The surface this binder covers is mostly helical, with exposed nonpolar side chains lying among charged ones and short loops alongside. It belongs to a ribbon-helix-helix CopG family protein from Nocardia.

Target sequence: MSRIEIEDLPADTAEVLSRRARHAGMPVVDYVRRELTTLTTKRVPIDTVVEFLESERPDYPAPSIDEGAMALIDTYNLPADAWSVLSRRAGATGVSLGDYVRQELITLARRSTIEEEMLEFREMMDRDPNLDIDMSAVEESIRYARGL

The binder is a 70-residue miniprotein that meets this surface with two helices and the loop between them.

Starting sequence: SKSEKKYRGVKAALEALIEILEDPDGIETLAAARDIADDIAGGIEKQKKQGIDVSELEELYNKDMALINN

Backbone model:
Amino acid sequence: MSRIEIEDLPADTAEVLSRRARHAGMPVVDYVRRELTTLTTKRVPIDTVVEFLESERPDYPAPSIDEGAMALIDTYNLPADAWSVLSRRAGATGVSLGDYVRQELITLARRSTIEEEMLEFREMMDRDPNLDIDMSAVEESIRYARGL
Amino acid sequence: SKSEKKYRGVKAALEALIEILEDPDGIETLAAARDIADDIAGGIEKQKKQGIDVSELEELYNKDMALINN
Repeated sequence: MSRIEIEDLPADTAEVLSRRARHAGMPVVDYVRRELTTLTTKRVPIDTVVEFLESERPDYPAPSIDEGAMALIDTYNLPADAWSVLSRRAGATGVSLGDYVRQELITLARRSTIEEEMLEFREMMDRDPNLDIDMSAVEESIRYARGL
Repeated sequence: SKSEKKYRGVKAALEALIEILEDPDGIETLAAARDIADDIAGGIEKQKKQGIDVSELEELYNKDMALINN
């Protein structure tokens, strides 16, 4: 029974992430590591705020490492540059690294993945053999709607 | 120029903050939003003291403050 070691993570979030990890064929820790790392590779609006604060405030504090952050670092062992991105975003947001990561995982769990949406269509076809769903067209439509 | 770069930086920060505050799927509460807005207001003041027309930046700032105070 794999557990996600993040303080105050909702049980439904942990269940969703554990289910996705199982479908991906990996331990939940490895799945979360991958997803958090991926979050750092895409520029988001808070990064513009980070850049502004760091350039305009010479006394802008470096991100702090608290006990929650140390536990995350030990558990997930992300690349150092990924932790730097997450820590700087957390600082600009005004929360601890632990709270920031928790919130990002909650958000991640609330959004259906393309794979999960495709699975729902496959299950519909399994329940009703008269449905003739073009799975490639469905996937392409979802990717288009999400800007992928 | 250095002045144009700073103007664009202030404008980009104001626009990014609006985007964060309007995003229903983002972080629901930006705990530092007022502190960020205060720092950006400092950037607007620097531009104004140089004689630059900051009316556009002030309009964006007012939109940010309306979102924060909502």

Nothing here comes from a binding experiment: every structure and outcome is a prediction. Each step makes one mutation in the binder and is compared with the reference, the best design so far. A mutation is carried forward only if it improves on that reference.

Binder Asp39, on helix 2, lies against target Leu53 and forms a salt bridge with target Arg57. What's the likely effect of D39F? Likely a gain in binding, and this becomes the reference. Phe39 contacts the target's Phe52, Leu53, Glu56 and Arg57, while binder Val10 also reaches Phe52. Covering nonpolar surface, including the carbon stems of charged side chains, probably outweighs the lost bridge.

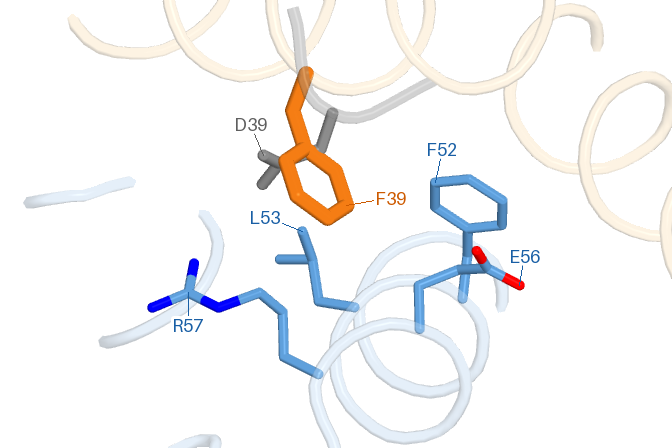
D39F, with the old side chain grey, the new one orange, and target Phe52, Leu53, Glu56 and Arg57 blue. Throughout, dashed lines are the polar contacts of just the one model drawn; a bond that most other predictions lack is treated as absent in the text.

On helix 1, binder Ile20 rests on target Pro45 and Ile46. Does I20Y favour binding or disfavour it? The prediction strongly disfavours it. The variant cannot be placed reliably on the target, so we can only infer that tyrosine is too bulky here.

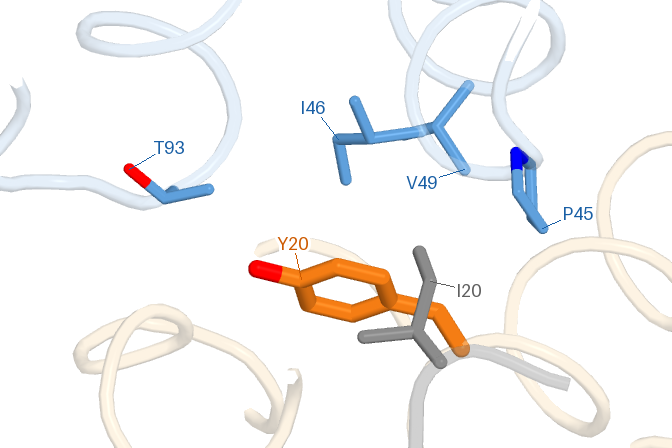
I20Y beside target Pro45, Ile46, Val49 and Thr93.

Binder Ile40, on helix 2, touches target Phe52. True or false: I40W strengthens binding to the target? False; predicted binding gets far weaker. No dependable bound arrangement emerges, perhaps because a double ring cannot fit where isoleucine does.

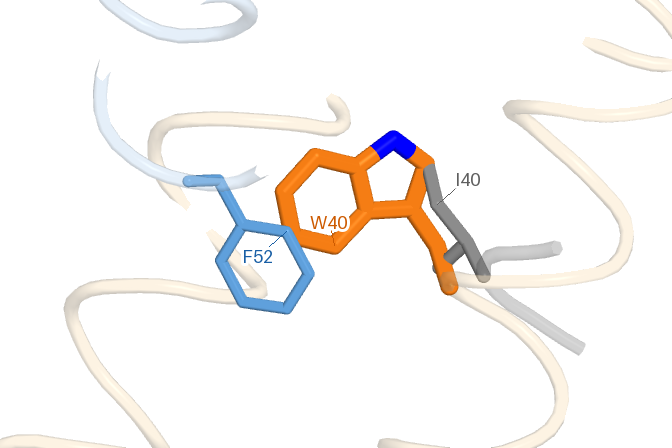
I40W beside target Phe52.

Return to binder Ile20, against target Pro45 and Ile46. What should we expect from I20M? Likely a large loss in binding, again with no trustworthy placement. Methionine is close to isoleucine in size, so bulk cannot be the whole story. Both it and tyrosine lack isoleucine's compact, beta-branched shape, which may be what this spot requires.

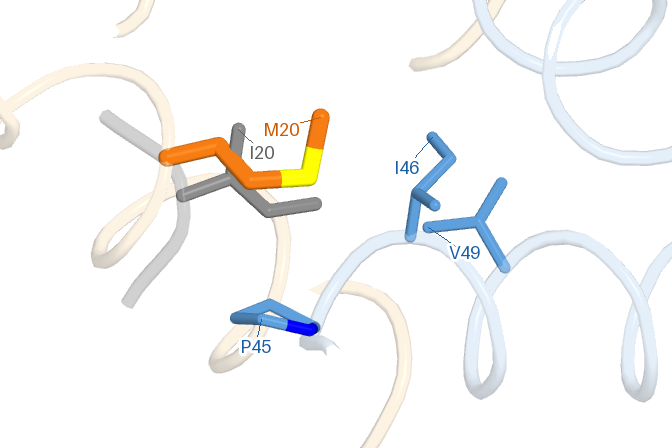
I20M beside target Pro45, Ile46 and Val49.

A helical turn away, binder Ala16 sits against target Pro45 and Thr48. Does A16L help binding or hinder it? It is predicted to hinder it severely. The bound arrangement becomes uncertain; plausibly the helices approach too closely to admit a leucine.

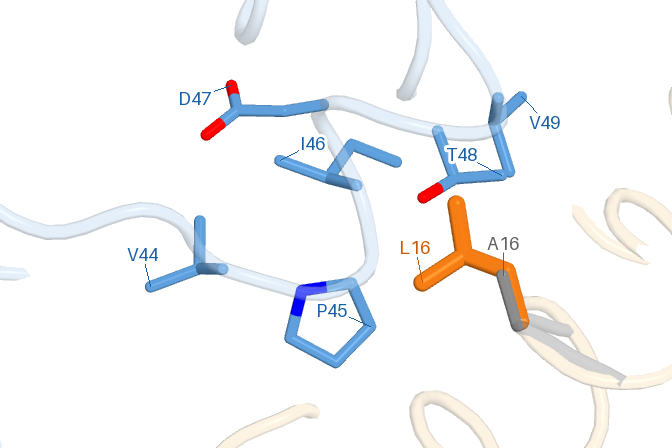
A16L beside target Pro45, Ile46, Thr48 and Val49.

Binder Gly43, on helix 2, has no consistent contact with the target. True or false: G43L strengthens binding? True, predicted binding improves greatly, and G43L joins D39F in the reference. Leu43 reaches target Phe52 and Glu56. Elsewhere, binder Leu17 replaces binder Ile36 against target Val49, and the binder's Val10 and Ala16 lose touch with target Phe52 and Pro45, respectively. Leucine probably fills an empty space, and it may also steady the helix, which glycine tends to loosen.

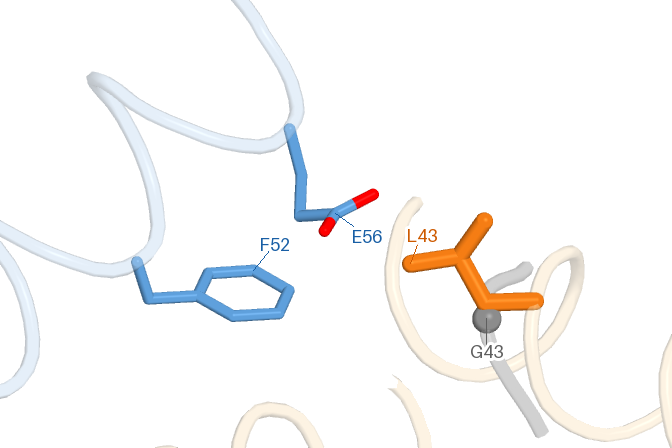
G43L beside target Phe52 and Glu56.

In the binder's loop, Gly26 grazes target Thr107. What's the likely effect of G26T? Likely no real change. Thr26 finds no lasting partner. Binder Asp25 gains contact with target Thr107 and a salt bridge to target Arg111, and binder Thr29 meets target Gln103, yet these additions bring no evident benefit.

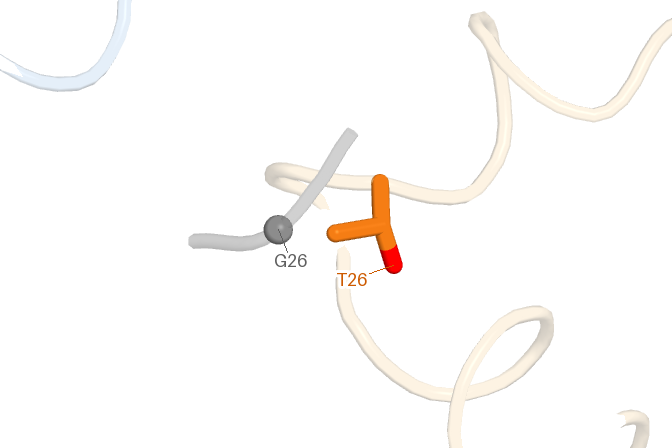
A close view of G26T in the binder.

Binder Ala12, on helix 1, just brushes target Thr48. Does A12Q favour binding or disfavour it? Neither, the prediction suggests. Gln12 touches that threonine just as lightly, so its extra length probably extends into solvent.

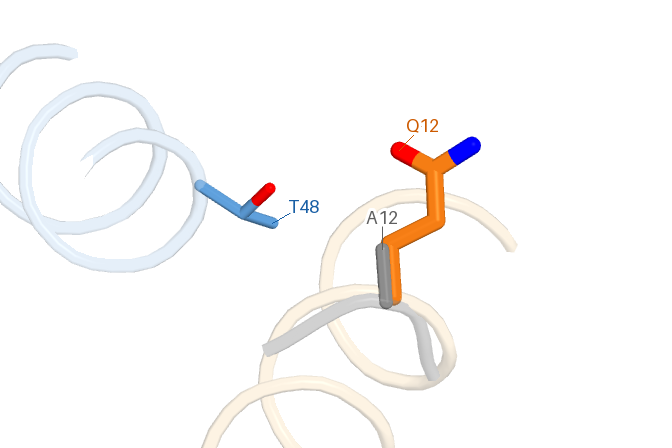
A12Q beside target Thr48.

Binder Glu28, in the loop, makes only glancing contact with target Arg110. Is it true that E28I strengthens binding? It is: modelled binding improves, and the reference now carries D39F/G43L/E28I. Ile28 settles against target Thr93, whose methyl group may suit a nonpolar neighbour. The binder's Val10 and Ala16 regain target Phe52 and Pro45, and its Asp25 meets target Thr107. Meanwhile binder Leu17 leaves target Val49, and binder Ala31 and Ala32 lose their backbone hydrogen bonds to target Thr93, so a wider resettling may contribute.

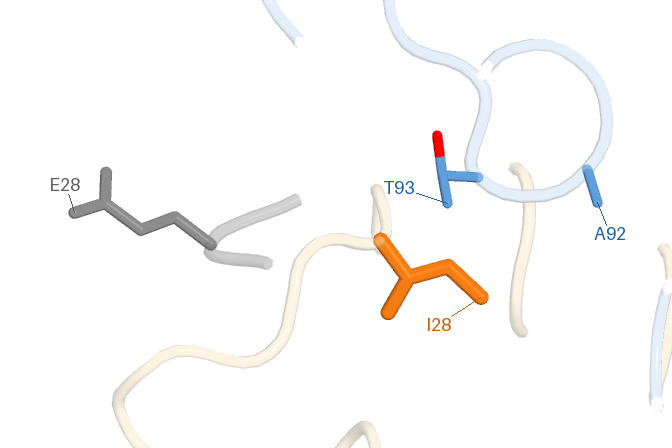
E28I beside target Ala92 and Thr93.

Binder Ala12 still skims target Thr48. What is A12K likely to do? Likely little to binding. Lys12 stays at the margin, while binder Val10 and Ile36 lose contact with target Phe52 and Val49. With both glutamine and lysine tolerated, this position appears exposed.

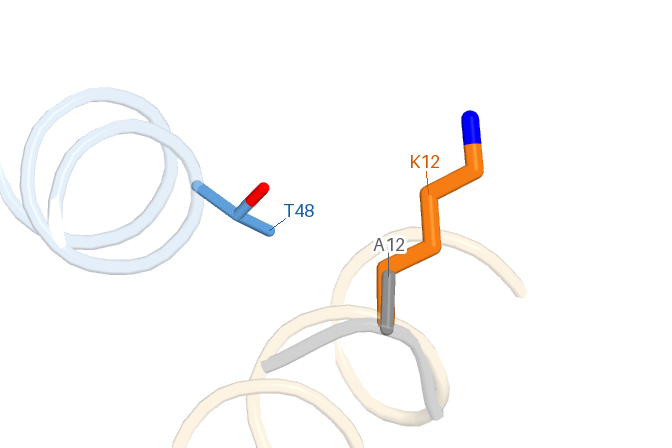
A12K beside target Thr48.

Binder Thr29, in the loop, hydrogen-bonds to the backbone of target Thr93 through both its backbone and its side chain, and touches target Gly94. Does T29S help binding or hurt it? Neither, as computed. Ser29 keeps the hydrogen bonds but loses the glycine contact, and binder Ile36 leaves target Val49. The retained hydroxyl may explain why serine suffices.

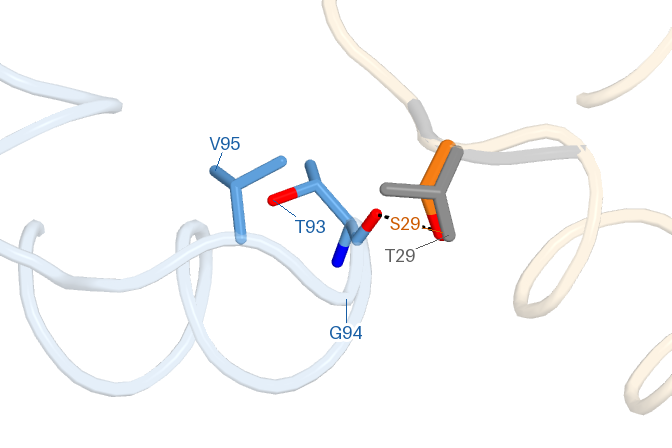
T29S beside target Thr93, Gly94 and Val95.

Binder Lys6, on helix 1, scarcely reaches target Glu56. True or false: K6R strengthens binding? False; predicted binding is essentially unchanged. Arg6 lies against that glutamate and forms a salt bridge with it, and binder Leu43 touches it too. An exposed charge pair may only just repay the cost of displacing water.

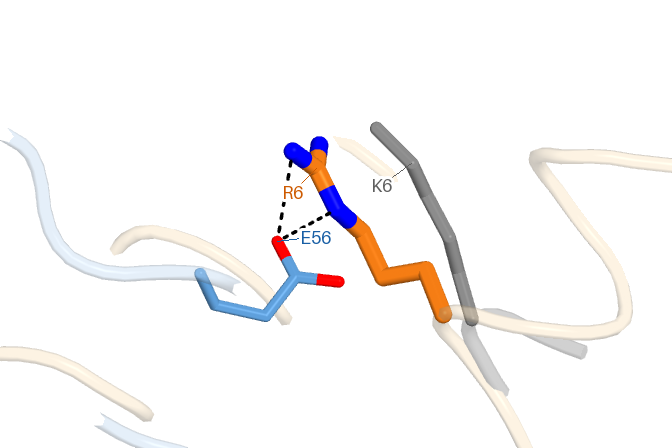
K6R beside target Glu56.

Binder Ser3, early in helix 1, has no regular partner on the target. What's the likely effect of S3K? Likely no real change. Lys3 has none either, presumably because it is too far away.

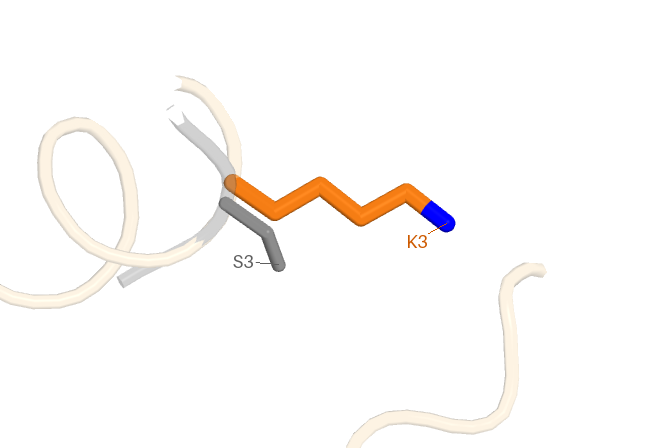
A close view of S3K in the binder.

Binder Leu43 now leans on target Phe52. Does L43W favour binding or disfavour it? Neither, it seems from the prediction. Trp43 holds no stable contact, but binder Lys6 meets target Glu56 in a salt bridge, and binder Phe39 reaches target Pro58. These gains may offset the loss, or part of leucine's value may lie simply in replacing a helical glycine.

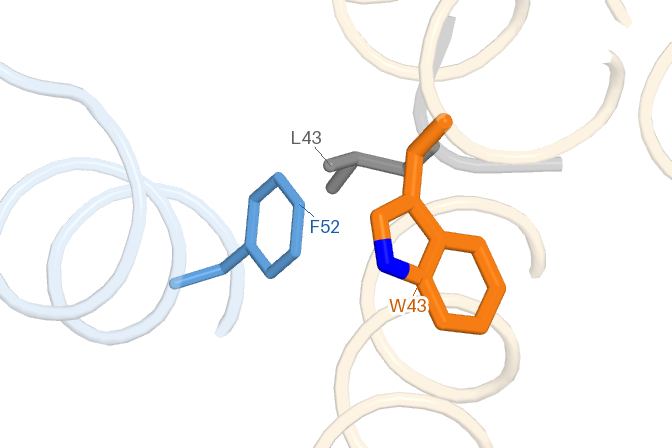
L43W beside target Phe52.

Binder Asp23, in the loop, forms a salt bridge with target Arg111. Is it true that D23N strengthens binding? No; computed binding stays about the same. Asn23 loses the bridge and finds nothing in its place, suggesting that this pairing contributes little.

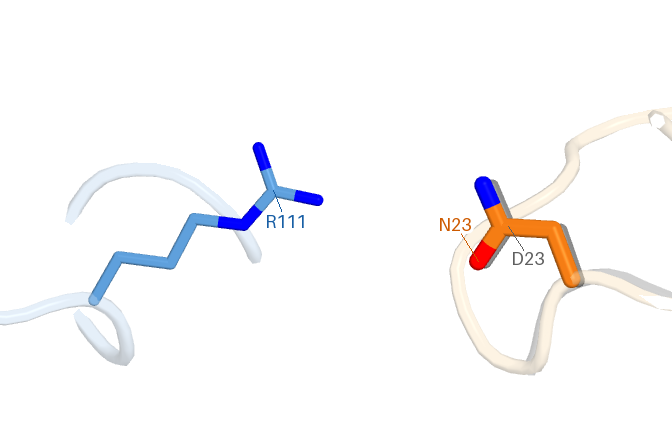
D23N beside target Arg111.

Consider binder Lys6 again, with its faint contact to target Glu56. What should we expect from K6Y? Likely much the same binding. Tyr6 lies against the glutamate, but as with arginine, a contact at this edge appears to be worth little.

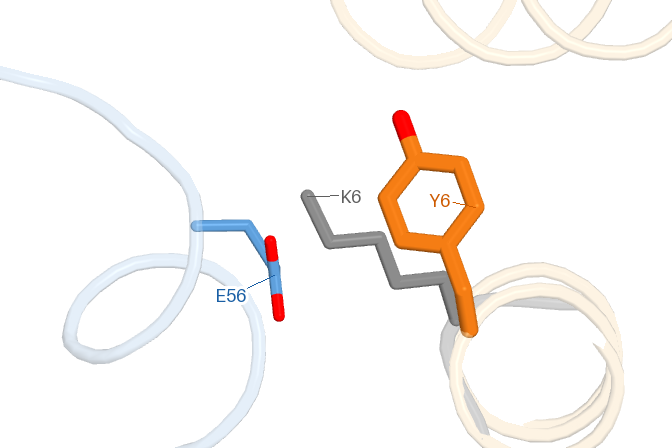
K6Y beside target Glu56.

Binder Phe39 covers target Phe52, Glu56 and Arg57. Does F39I help binding or hinder it? Neither, by prediction. Ile39 touches target Phe52, Arg57 and Tyr60. Target Glu56 gains a salt bridge with binder Lys6 and contact with binder Leu43, while binder Val10 leaves target Phe52 and binder Asp35 loses its bridge to target Arg57. Position 39 seems to need nonpolar bulk, with or without a ring.

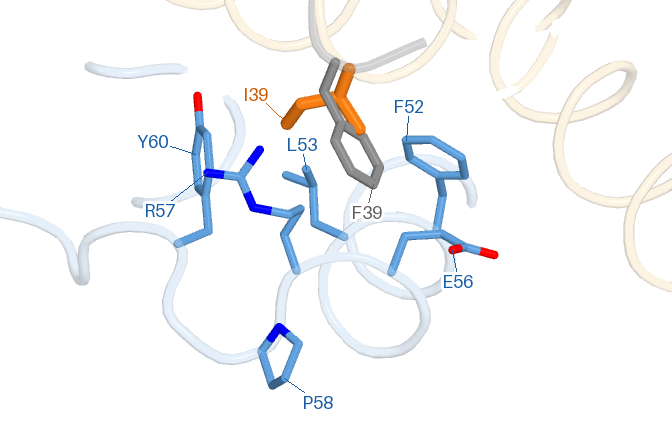
F39I beside target Phe52, Glu56, Arg57 and Tyr60.

Binder Asp35, on helix 2, forms a salt bridge with target Arg57 in the reference. True or false: D35N strengthens binding? False; expected binding is essentially unchanged. Asn35 hydrogen-bonds to the same arginine, which apparently serves about as well.

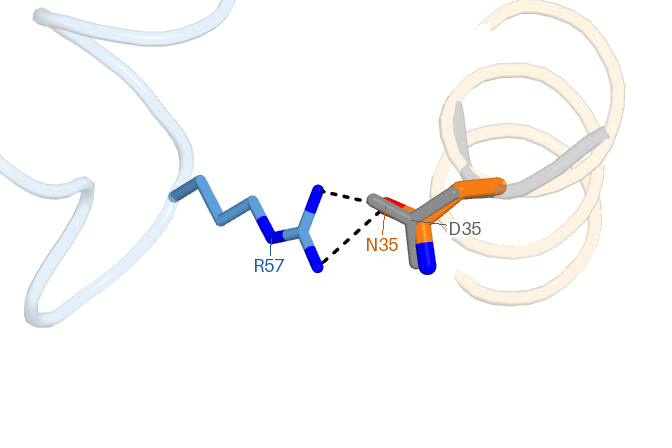
D35N beside target Arg57.

The best design overall is D39F/G43L/E28I. It is predicted to bind far better than the start, and its interface is modelled with confidence.

Final sequence: SKSEKKYRGVKAALEALIEILEDPDGIITLAAARDIADFIAGLIEKQKKQGIDVSELEELYNKDMALINN

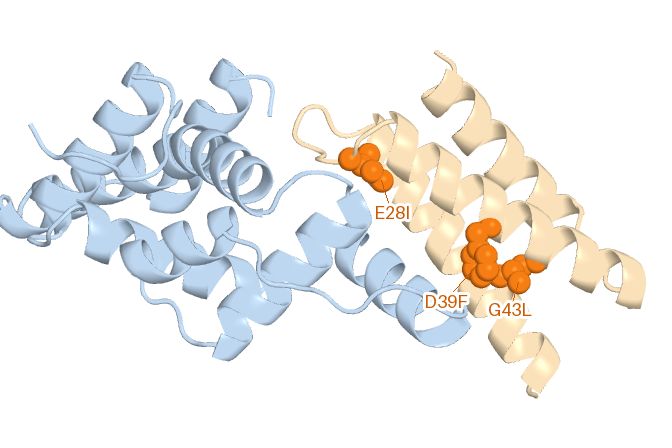
The final complex, with the target pale blue, the binder pale orange and the side chains that differ from the start as orange spheres.

So what does this target want from a binder? The predictions favour nonpolar cover around target Phe52, supplied by the binder's Val10, Ala13, Phe39, Ile40 and Leu43. Isoleucine also serves at binder position 39, and tryptophan is tolerated at 43. In the binder's loop they favour isoleucine at 28 against target Thr93, with threonine or serine at 29 bonding to that residue's backbone. Binder Ile27 also lies across the target's Thr93, Val95 and Tyr100, though no step tests it.

The predictions favour keeping the binder's Ala16 small and its Ile20 and Ile40 compact and branched. Avoid leucine at 16, tyrosine or methionine at 20, and tryptophan at 40, and expect little from adding or removing a single salt bridge at the rim.